# Minibinder variants against a protein containing DUF891

The target is a protein containing DUF891.

Target sequence: MIREIISYKRNFVDFYNSQDDKIQRKIEYVLDLVRYEKRVPKKFYKLLKNTDGIYEVIVITTFKSIRILGFQDKGNLVVLTNSFIKKTQKTPRKEIKLAEKLKKEYLKEKNG

Starting binder sequence: ISGKMRIALYSALSALYLLRAAVRRRIERLRGKISSEEVDRLLAESERFFSRVESRIDSLISQ

Predicted complex (target, then binder):
């Protein structure tokens, strides 16, 4: 394992729990790629341009396109912030702003 | 509680949900190898265990 994944607050966890077993298994599969793969293909995990260091975990299923937003912290840590079902071609600005807000809150809480 | 402690509790909570799903999948793979009644009993026992731990973690986060 080369990356540890955590969630900050309940946004990802609540989203995860709202999904059926098949979707949960697909989320787990992609998160394991992020944990264990030295180079994760951009179709699963990518940095969003023009953001404050926000990464997107991409989970494609038959019926849904799921996005999990997060950021990288020191010590090979990936911190998940929020998740949504992508309905358009662009990641909604509202979700990116929420992820950036949660990143700032996390860093203040960690360092405070 | 401290900010570092709250972050650690959120980390534990996310790990708990991921572990719960992994355990559920492994128990479900026993279906057809042991009786479905026993599989359903193991799934119920697993859910009770994880729900207890979740409730405790949530309580600590809320302090």
């Amino acid at each position: 394992m080369i990356r540890e994944i955590i969630s900050y607050k309940r946004n990802f966890v609540d989203f995860y729990n709202s999904q059926d077993d098949k979707i949960q298994r697909k989320i787990e599969y992609v998160l394991d790629l992020v944990r264990y793969e030295k180079r994760v293909p951009k179709k699963f995990y990518k940095l969003l341009k023009n953001t404050d260091g926000i990464y997107e975990v991409i989970v494609i299923t038959t019926f849904k396109s799921i996005r999990i937003l997060g950021f990288q912290d020191k010590g090979n840590l990936v911190v998940l912030t929020n998740s949504f079902i992508k309905k358009t071609q662009k990641t909604p600005r509202k979700e990116i702003k929420l992820a950036e807000k949660l990143k700032k809150e996390y860093l203040k809480e960690k360092n405070g | 509680i401290s900010g570092k402690m709250r972050i650690a509790l959120y980390s534990a909570l996310s790990a708990l949900y991921l572990l719960r799903a992994a355990v559920r999948r492994r128990i479900e793979r026993l279906r057809g190898k042991i009786s479905s009644e026993e599989v359903d009993r193991l799934l119920a026992e697993s859910e009770r265990f994880f729900s207890r731990v979740e409730s405790r973690i949530d309580s600590l986060i809320s302090q």

All structures and binding outcomes described here are computational predictions, and none has been measured.

## Helix 1 and binder positions outside the interface

The double mutant G3→D + S46→A is predicted to weaken binding greatly. In the parent sequence, G3 on helix 1 only grazes target E109, and S46 on helix 2 has no consistent contact with the target. The mutant cannot be placed reliably on the target. An aspartate near E109 could be repelled, although the effects of the two mutations cannot be separated. Neither is kept.

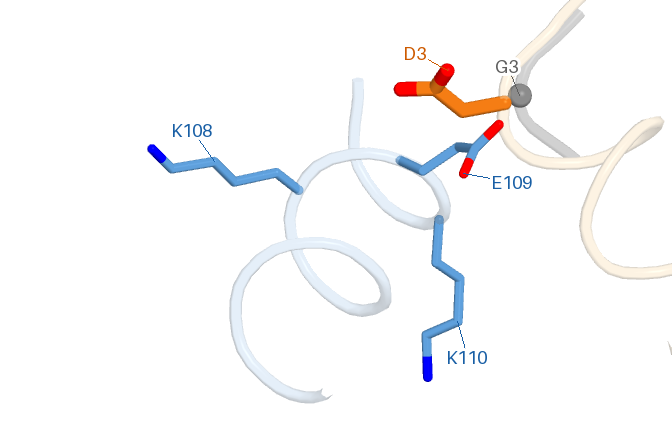
Binder G3→D, overlaid on the parent pose near target K108, E109 and K110, with the old side chain in gray, the new one in orange and target residues in blue. Throughout, dashed lines are the polar contacts of just the one model drawn; only those that persist from model to model count as bonds in the text.

Y17→Q, on helix 1, is a poorer predicted binder. The parent's tyrosine hydrogen-bonds to target R10 and N17 and lies against V13, Y16 and N17 on a target helix. With glutamine, the binding arrangement is uncertain. Glutamine can still form hydrogen bonds, so the missing feature may be the broad ring or its reach. Y17 stays.

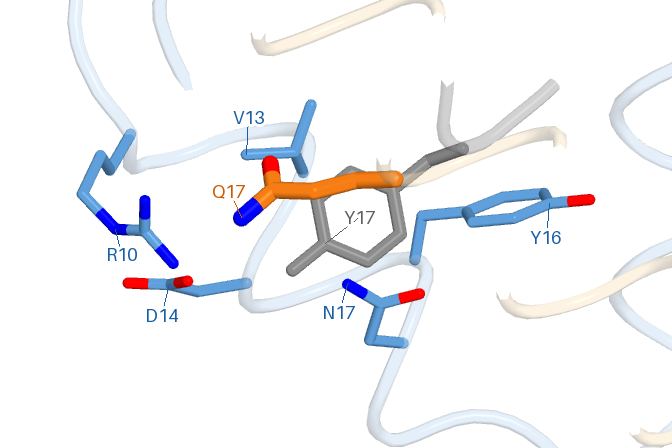
Binder Y17→Q beside target R10, V13, D14, Y16 and N17.

A44→S, on helix 2, leaves predicted binding about the same. Neither alanine nor serine makes a lasting contact with the target, which probably explains the tolerance. Elsewhere, binder L18 loses its contact with target Y16, at no evident cost. The parent sequence is unchanged.

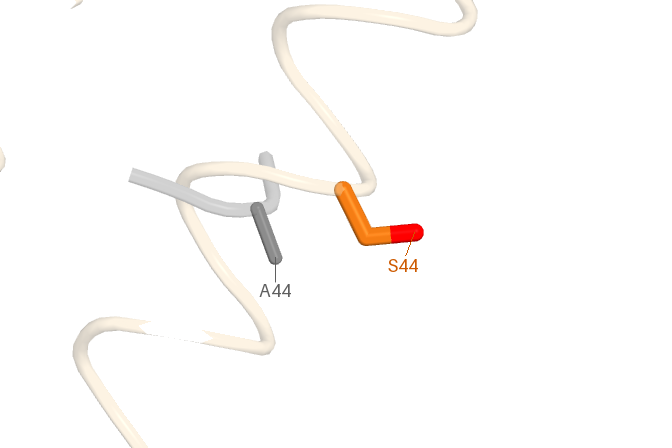
Binder A44→S, with no target residue close enough to be drawn.

R6→G is expected to hurt binding. The arginine, early in helix 1, rests against target E109 and forms a salt bridge with it. Glycine can do neither, and no dependable complex emerges for the mutant. Loss of the charge pair is a plausible cause, as is the tendency of glycine to loosen a helix. R6 is retained.

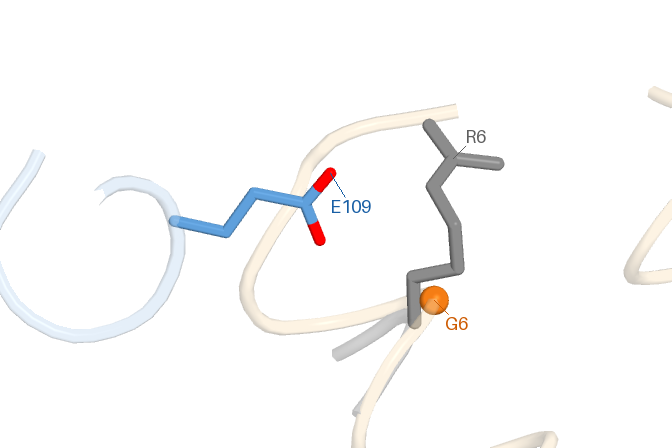
Binder R6→G next to target E109.

Together, K4→D + R20→M are predicted to diminish binding sharply. Both sit on helix 1, where K4 lightly brushes target E109 and K110 and R20 has no steady partner. The mutant's position on the target is too uncertain to read contacts from. A negative charge near E109 may be unfavorable, but the methionine could also contribute. The pair is dropped.

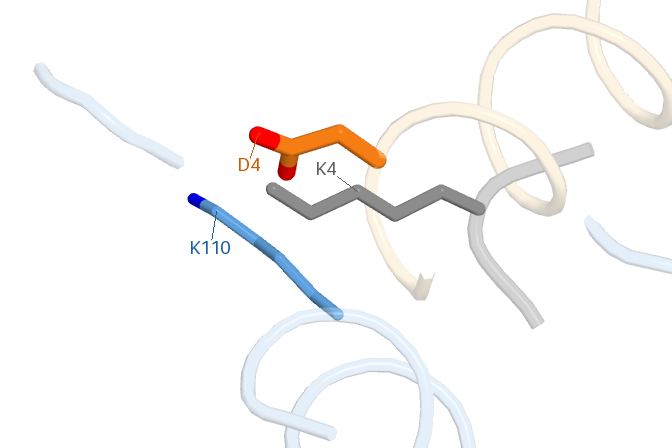
Binder K4→D next to target K110.

With L13→Y, predicted binding weakens. The parent's leucine, midway along helix 1, leans on target R10, which also forms salt bridges with binder E54 and D58. A larger ring might crowd that arrangement, but the mutant yields no trustworthy placement in which to check this. Leucine remains.

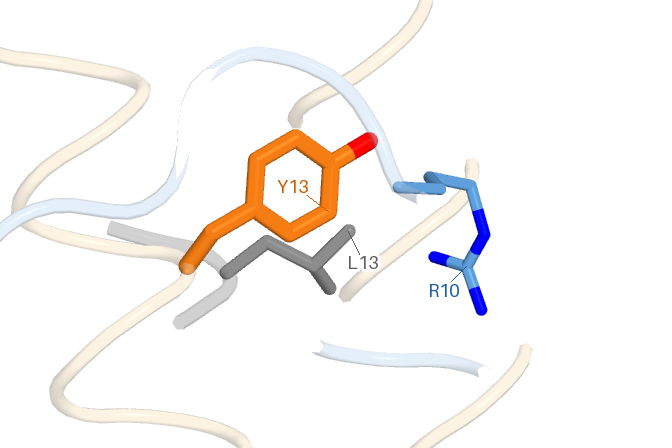
Binder L13→Y next to target R10.

## The target strand and nearby R10

S14→T is predicted to boost binding greatly. Serine at this helix 1 position simply touches S7 on a target strand. Threonine keeps that contact and hydrogen-bonds to both the backbone and the side chain of S7. Since both residues carry a hydroxyl, the added methyl group may fill space against the strand and hold the hydroxyl in a useful orientation. This mutant becomes the parent sequence.

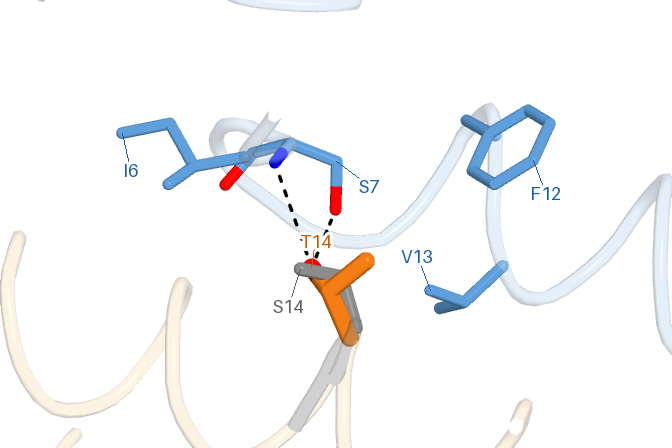
Binder S14→T among target I6, S7, F12 and V13.

D58→E, on helix 2, is a much poorer predicted binder than the new parent. Aspartate and glutamate both form a salt bridge with target R10, but contacts shift elsewhere. Binder K4 leaves target K110, and binder I7 leaves Y8 and E109. Binder S11 and R25 gain hydrogen bonds to target E4 and Q24, respectively, while binder R29 approaches the like-charged target R25. The longer side chain may preserve its bridge by displacing helix 1. D58 stays.

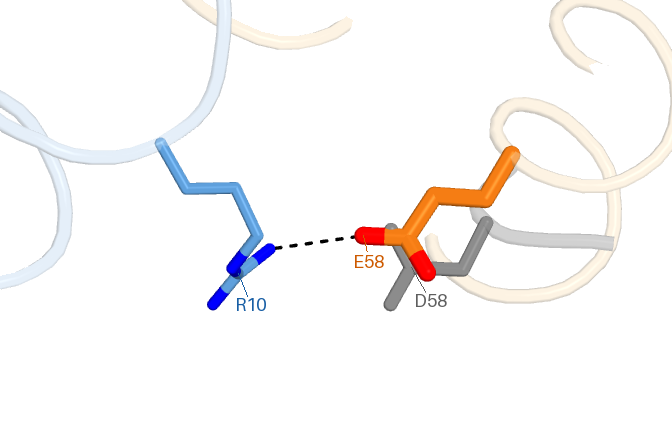
Binder D58→E next to target R10.

## The target helices around Y16 and E28

The mutation L18→V is expected to hurt binding substantially. Leucine on helix 1 reaches both target Y16 and E28, whereas valine touches only E28. Valine is shorter and less suited to a helix, so it probably fills this site poorly. The missing Y16 contact is unlikely to be the whole explanation, because A44→S also loses it with little effect. Valine is not adopted.

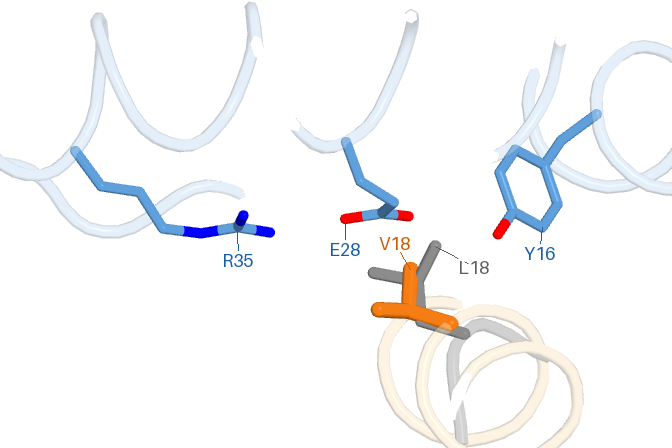
Binder L18→V near target Y16, E28 and R35.

The combination L18→F + L42→I is predicted to strengthen binding. Phenylalanine keeps the contacts with target Y16 and E28 and extends to the hydrophobic F12 and L31. Binder position 42, on helix 2, has no stable target contact with either side chain. Binder R6 loses its packing against target E109, and binder R20 loses a hydrogen bond to N17. Fuller nonpolar packing by the ring is the likelier source of the gain, though neither mutation is tested alone. Both enter the parent sequence.

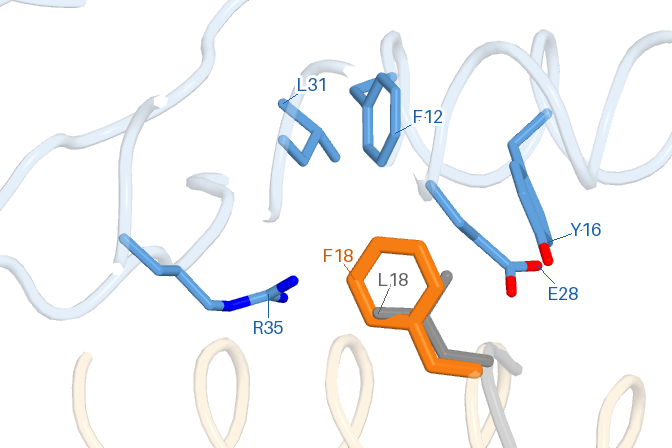
Binder L18→F among target F12, Y16, E28, L31 and R35.

## The target loop and adjoining strand

Y10→Q greatly diminishes predicted binding. The helix 1 tyrosine lies against Y8 and K9 in a target loop, while glutamine only skims target I6 and Y8. The shifts seen with D58→E recur, including binder K4 leaving target K110 and binder I7 leaving Y8 and E109. This suggests that the ring both covers the loop and helps seat the start of helix 1. Y10 is retained.

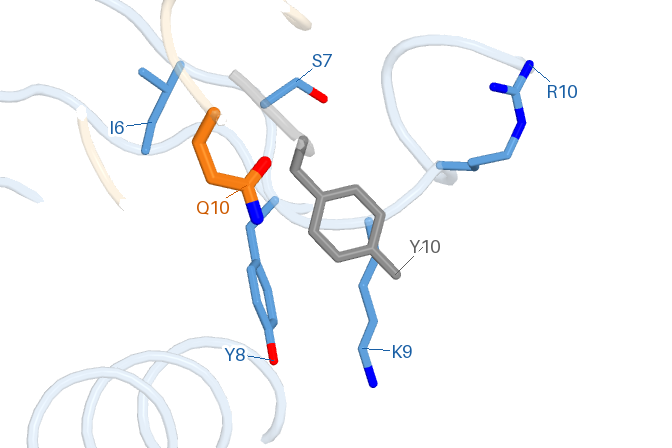
Binder Y10→Q beside target I6, S7, Y8, K9 and R10.

S11→A, at the next position on helix 1, is a better predicted binder. Serine and alanine both sit against target I6, and in the mutant binder L13 regains contact with target R10. A small nonpolar side chain plausibly suits the isoleucine better than a hydroxyl does, and alanine also favors helix formation. The mutation is carried forward.

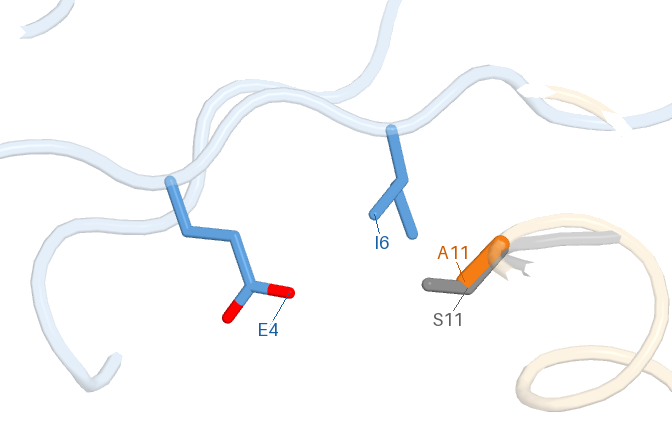
Binder S11→A near target E4 and I6.

## Binder positions 18 and 21 against the target helices

A21→Q makes little difference to predicted binding. Alanine on helix 1 contacts target Y16, and glutamine keeps that contact while also reaching Q24. There appears to be room for a longer neutral side chain, but the extra contact brings no clear benefit. The parent sequence keeps A21.

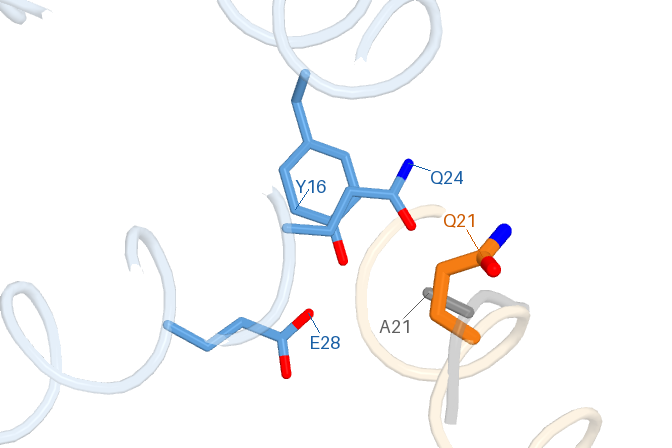
Binder A21→Q near target Y16, Q24 and E28.

F18→R is predicted to weaken binding severely. Phenylalanine's contacts with target F12, Y16, E28 and L31 all disappear. Arginine instead forms a salt bridge with target D32 and lies against R35, which shares its positive charge. The new bridge apparently cannot make up for the vacated hydrophobic patch and the nearby repulsion. F18 stays.

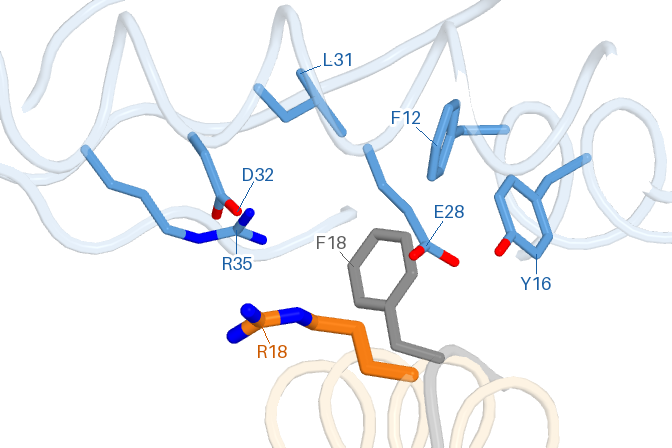
Binder F18→R among target F12, Y16, E28, L31, D32 and R35.

A21→E is a far poorer predicted binder. Glutamate still touches target Y16 and adds N17. Farther away, binder I7 loses target Y8 and Y106, binder Y10 trades its contact with K9 for a hydrogen bond to E109, and binder R25 gains a hydrogen bond to Q24. Because the similarly sized glutamine is tolerated, charge is the likely problem, perhaps through the acidic target residues D21 and E28 in this region. The mutation is set aside.

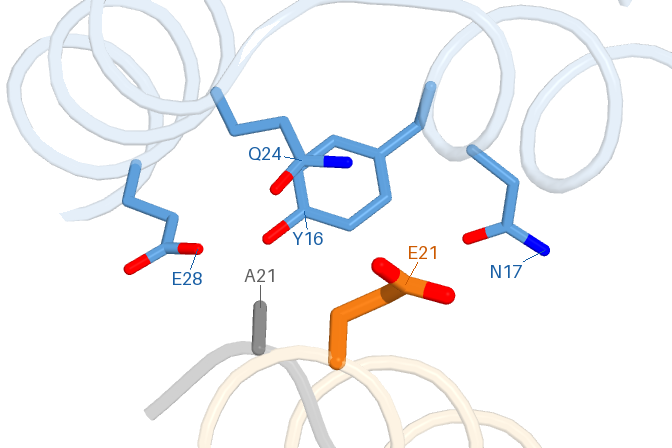
Binder A21→E near target Y16, N17, Q24 and E28.

## Binder positions 11 and 14 along the target strand

A11→E is expected to hurt binding. Glutamate maintains alanine's contact with target I6 but brings a negative charge close to target E4. Repulsion is a reasonable explanation, and the advantage of alanine over both serine and glutamate suggests a site suited to a small nonpolar group. Alanine is kept.

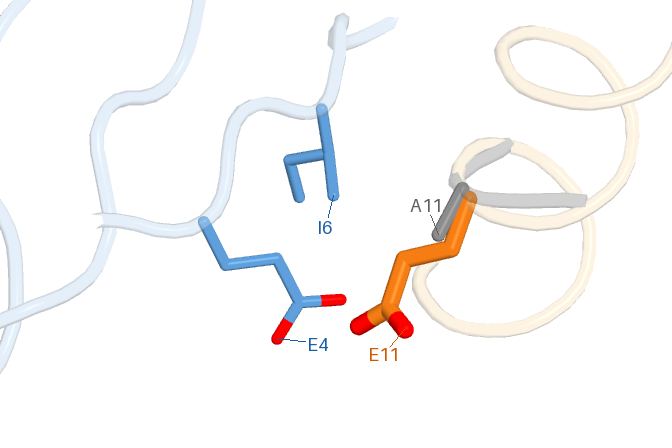
Binder A11→E near target E4 and I6.

T14→Q is predicted to bind about as well as the parent sequence. Threonine contacts target I6 and hydrogen-bonds to S7, whereas glutamine rests against S7 and V13 without those bonds. Binder Y17 gains packing against target R10, while binder L13 loses R10 and binder A21 loses Y16. Different packing may offset the lost hydrogen bonds, with both residues filling space that serine leaves open. T14 remains.

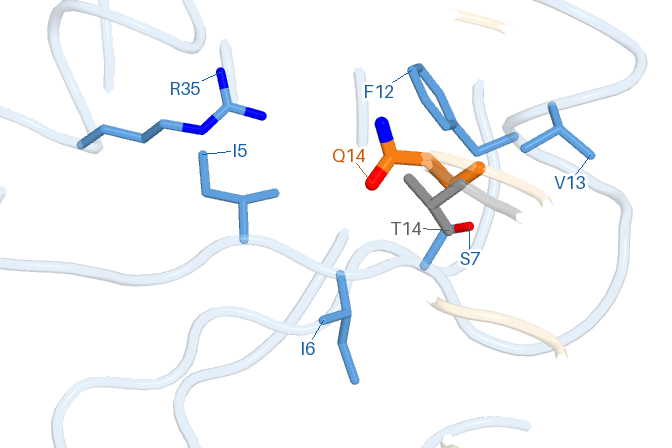
Binder T14→Q among target I5, I6, S7, F12, V13 and R35.

## The whole interface

The best design overall carries S11→A + S14→T + L18→F + L42→I. It is a far better predicted binder than the starting sequence, and its interface is modelled with confidence.

Final binder sequence: ISGKMRIALYAALTALYFLRAAVRRRIERLRGKISSEEVDRILAESERFFSRVESRIDSLISQ

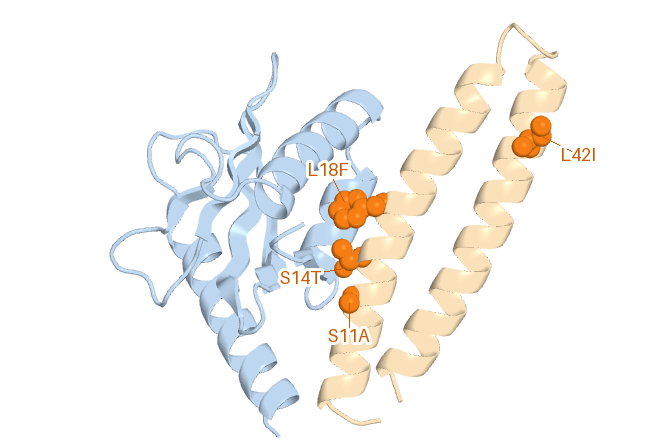
The whole final complex, with the target in pale blue, the binder in pale orange and the side chains that differ from the start as orange spheres.

The predictions favor a binder whose helix 1 carries most of the interface, with aromatic side chains at positions 10, 17 and 18. Binder Y10 covers the target loop at Y8 and K9, Y17 lies on V13 and N17 while hydrogen-bonding to R10, and F18 fills the patch formed by F12, Y16, E28 and L31. Along the target strand, they favor a small nonpolar residue at binder position 11 and threonine at 14, where glutamine does about as well. Leucine is preferred to tyrosine at 13, and position 21 accepts neutral alanine or glutamine.

Around this center, the favored design pairs opposite charges. Binder R6 meets target E109, beside the packing of binder I7 against Y8 and Y106. Binder R24 and R25 engage the acidic region of target D21 and E28, and binder E54 and D58 hold target R10 from helix 2, with the shorter aspartate preferred at 58.

The predictions disfavor glutamate at binder positions 11 and 21, glycine at 6, glutamine in place of the tyrosine at 10 or 17, and valine or arginine at 18. Aspartate at 3 or 4 is also suspect, though that evidence comes only from double mutants. A new salt bridge or hydrogen bond is not expected to help when it comes at the expense of the packing that seats helix 1.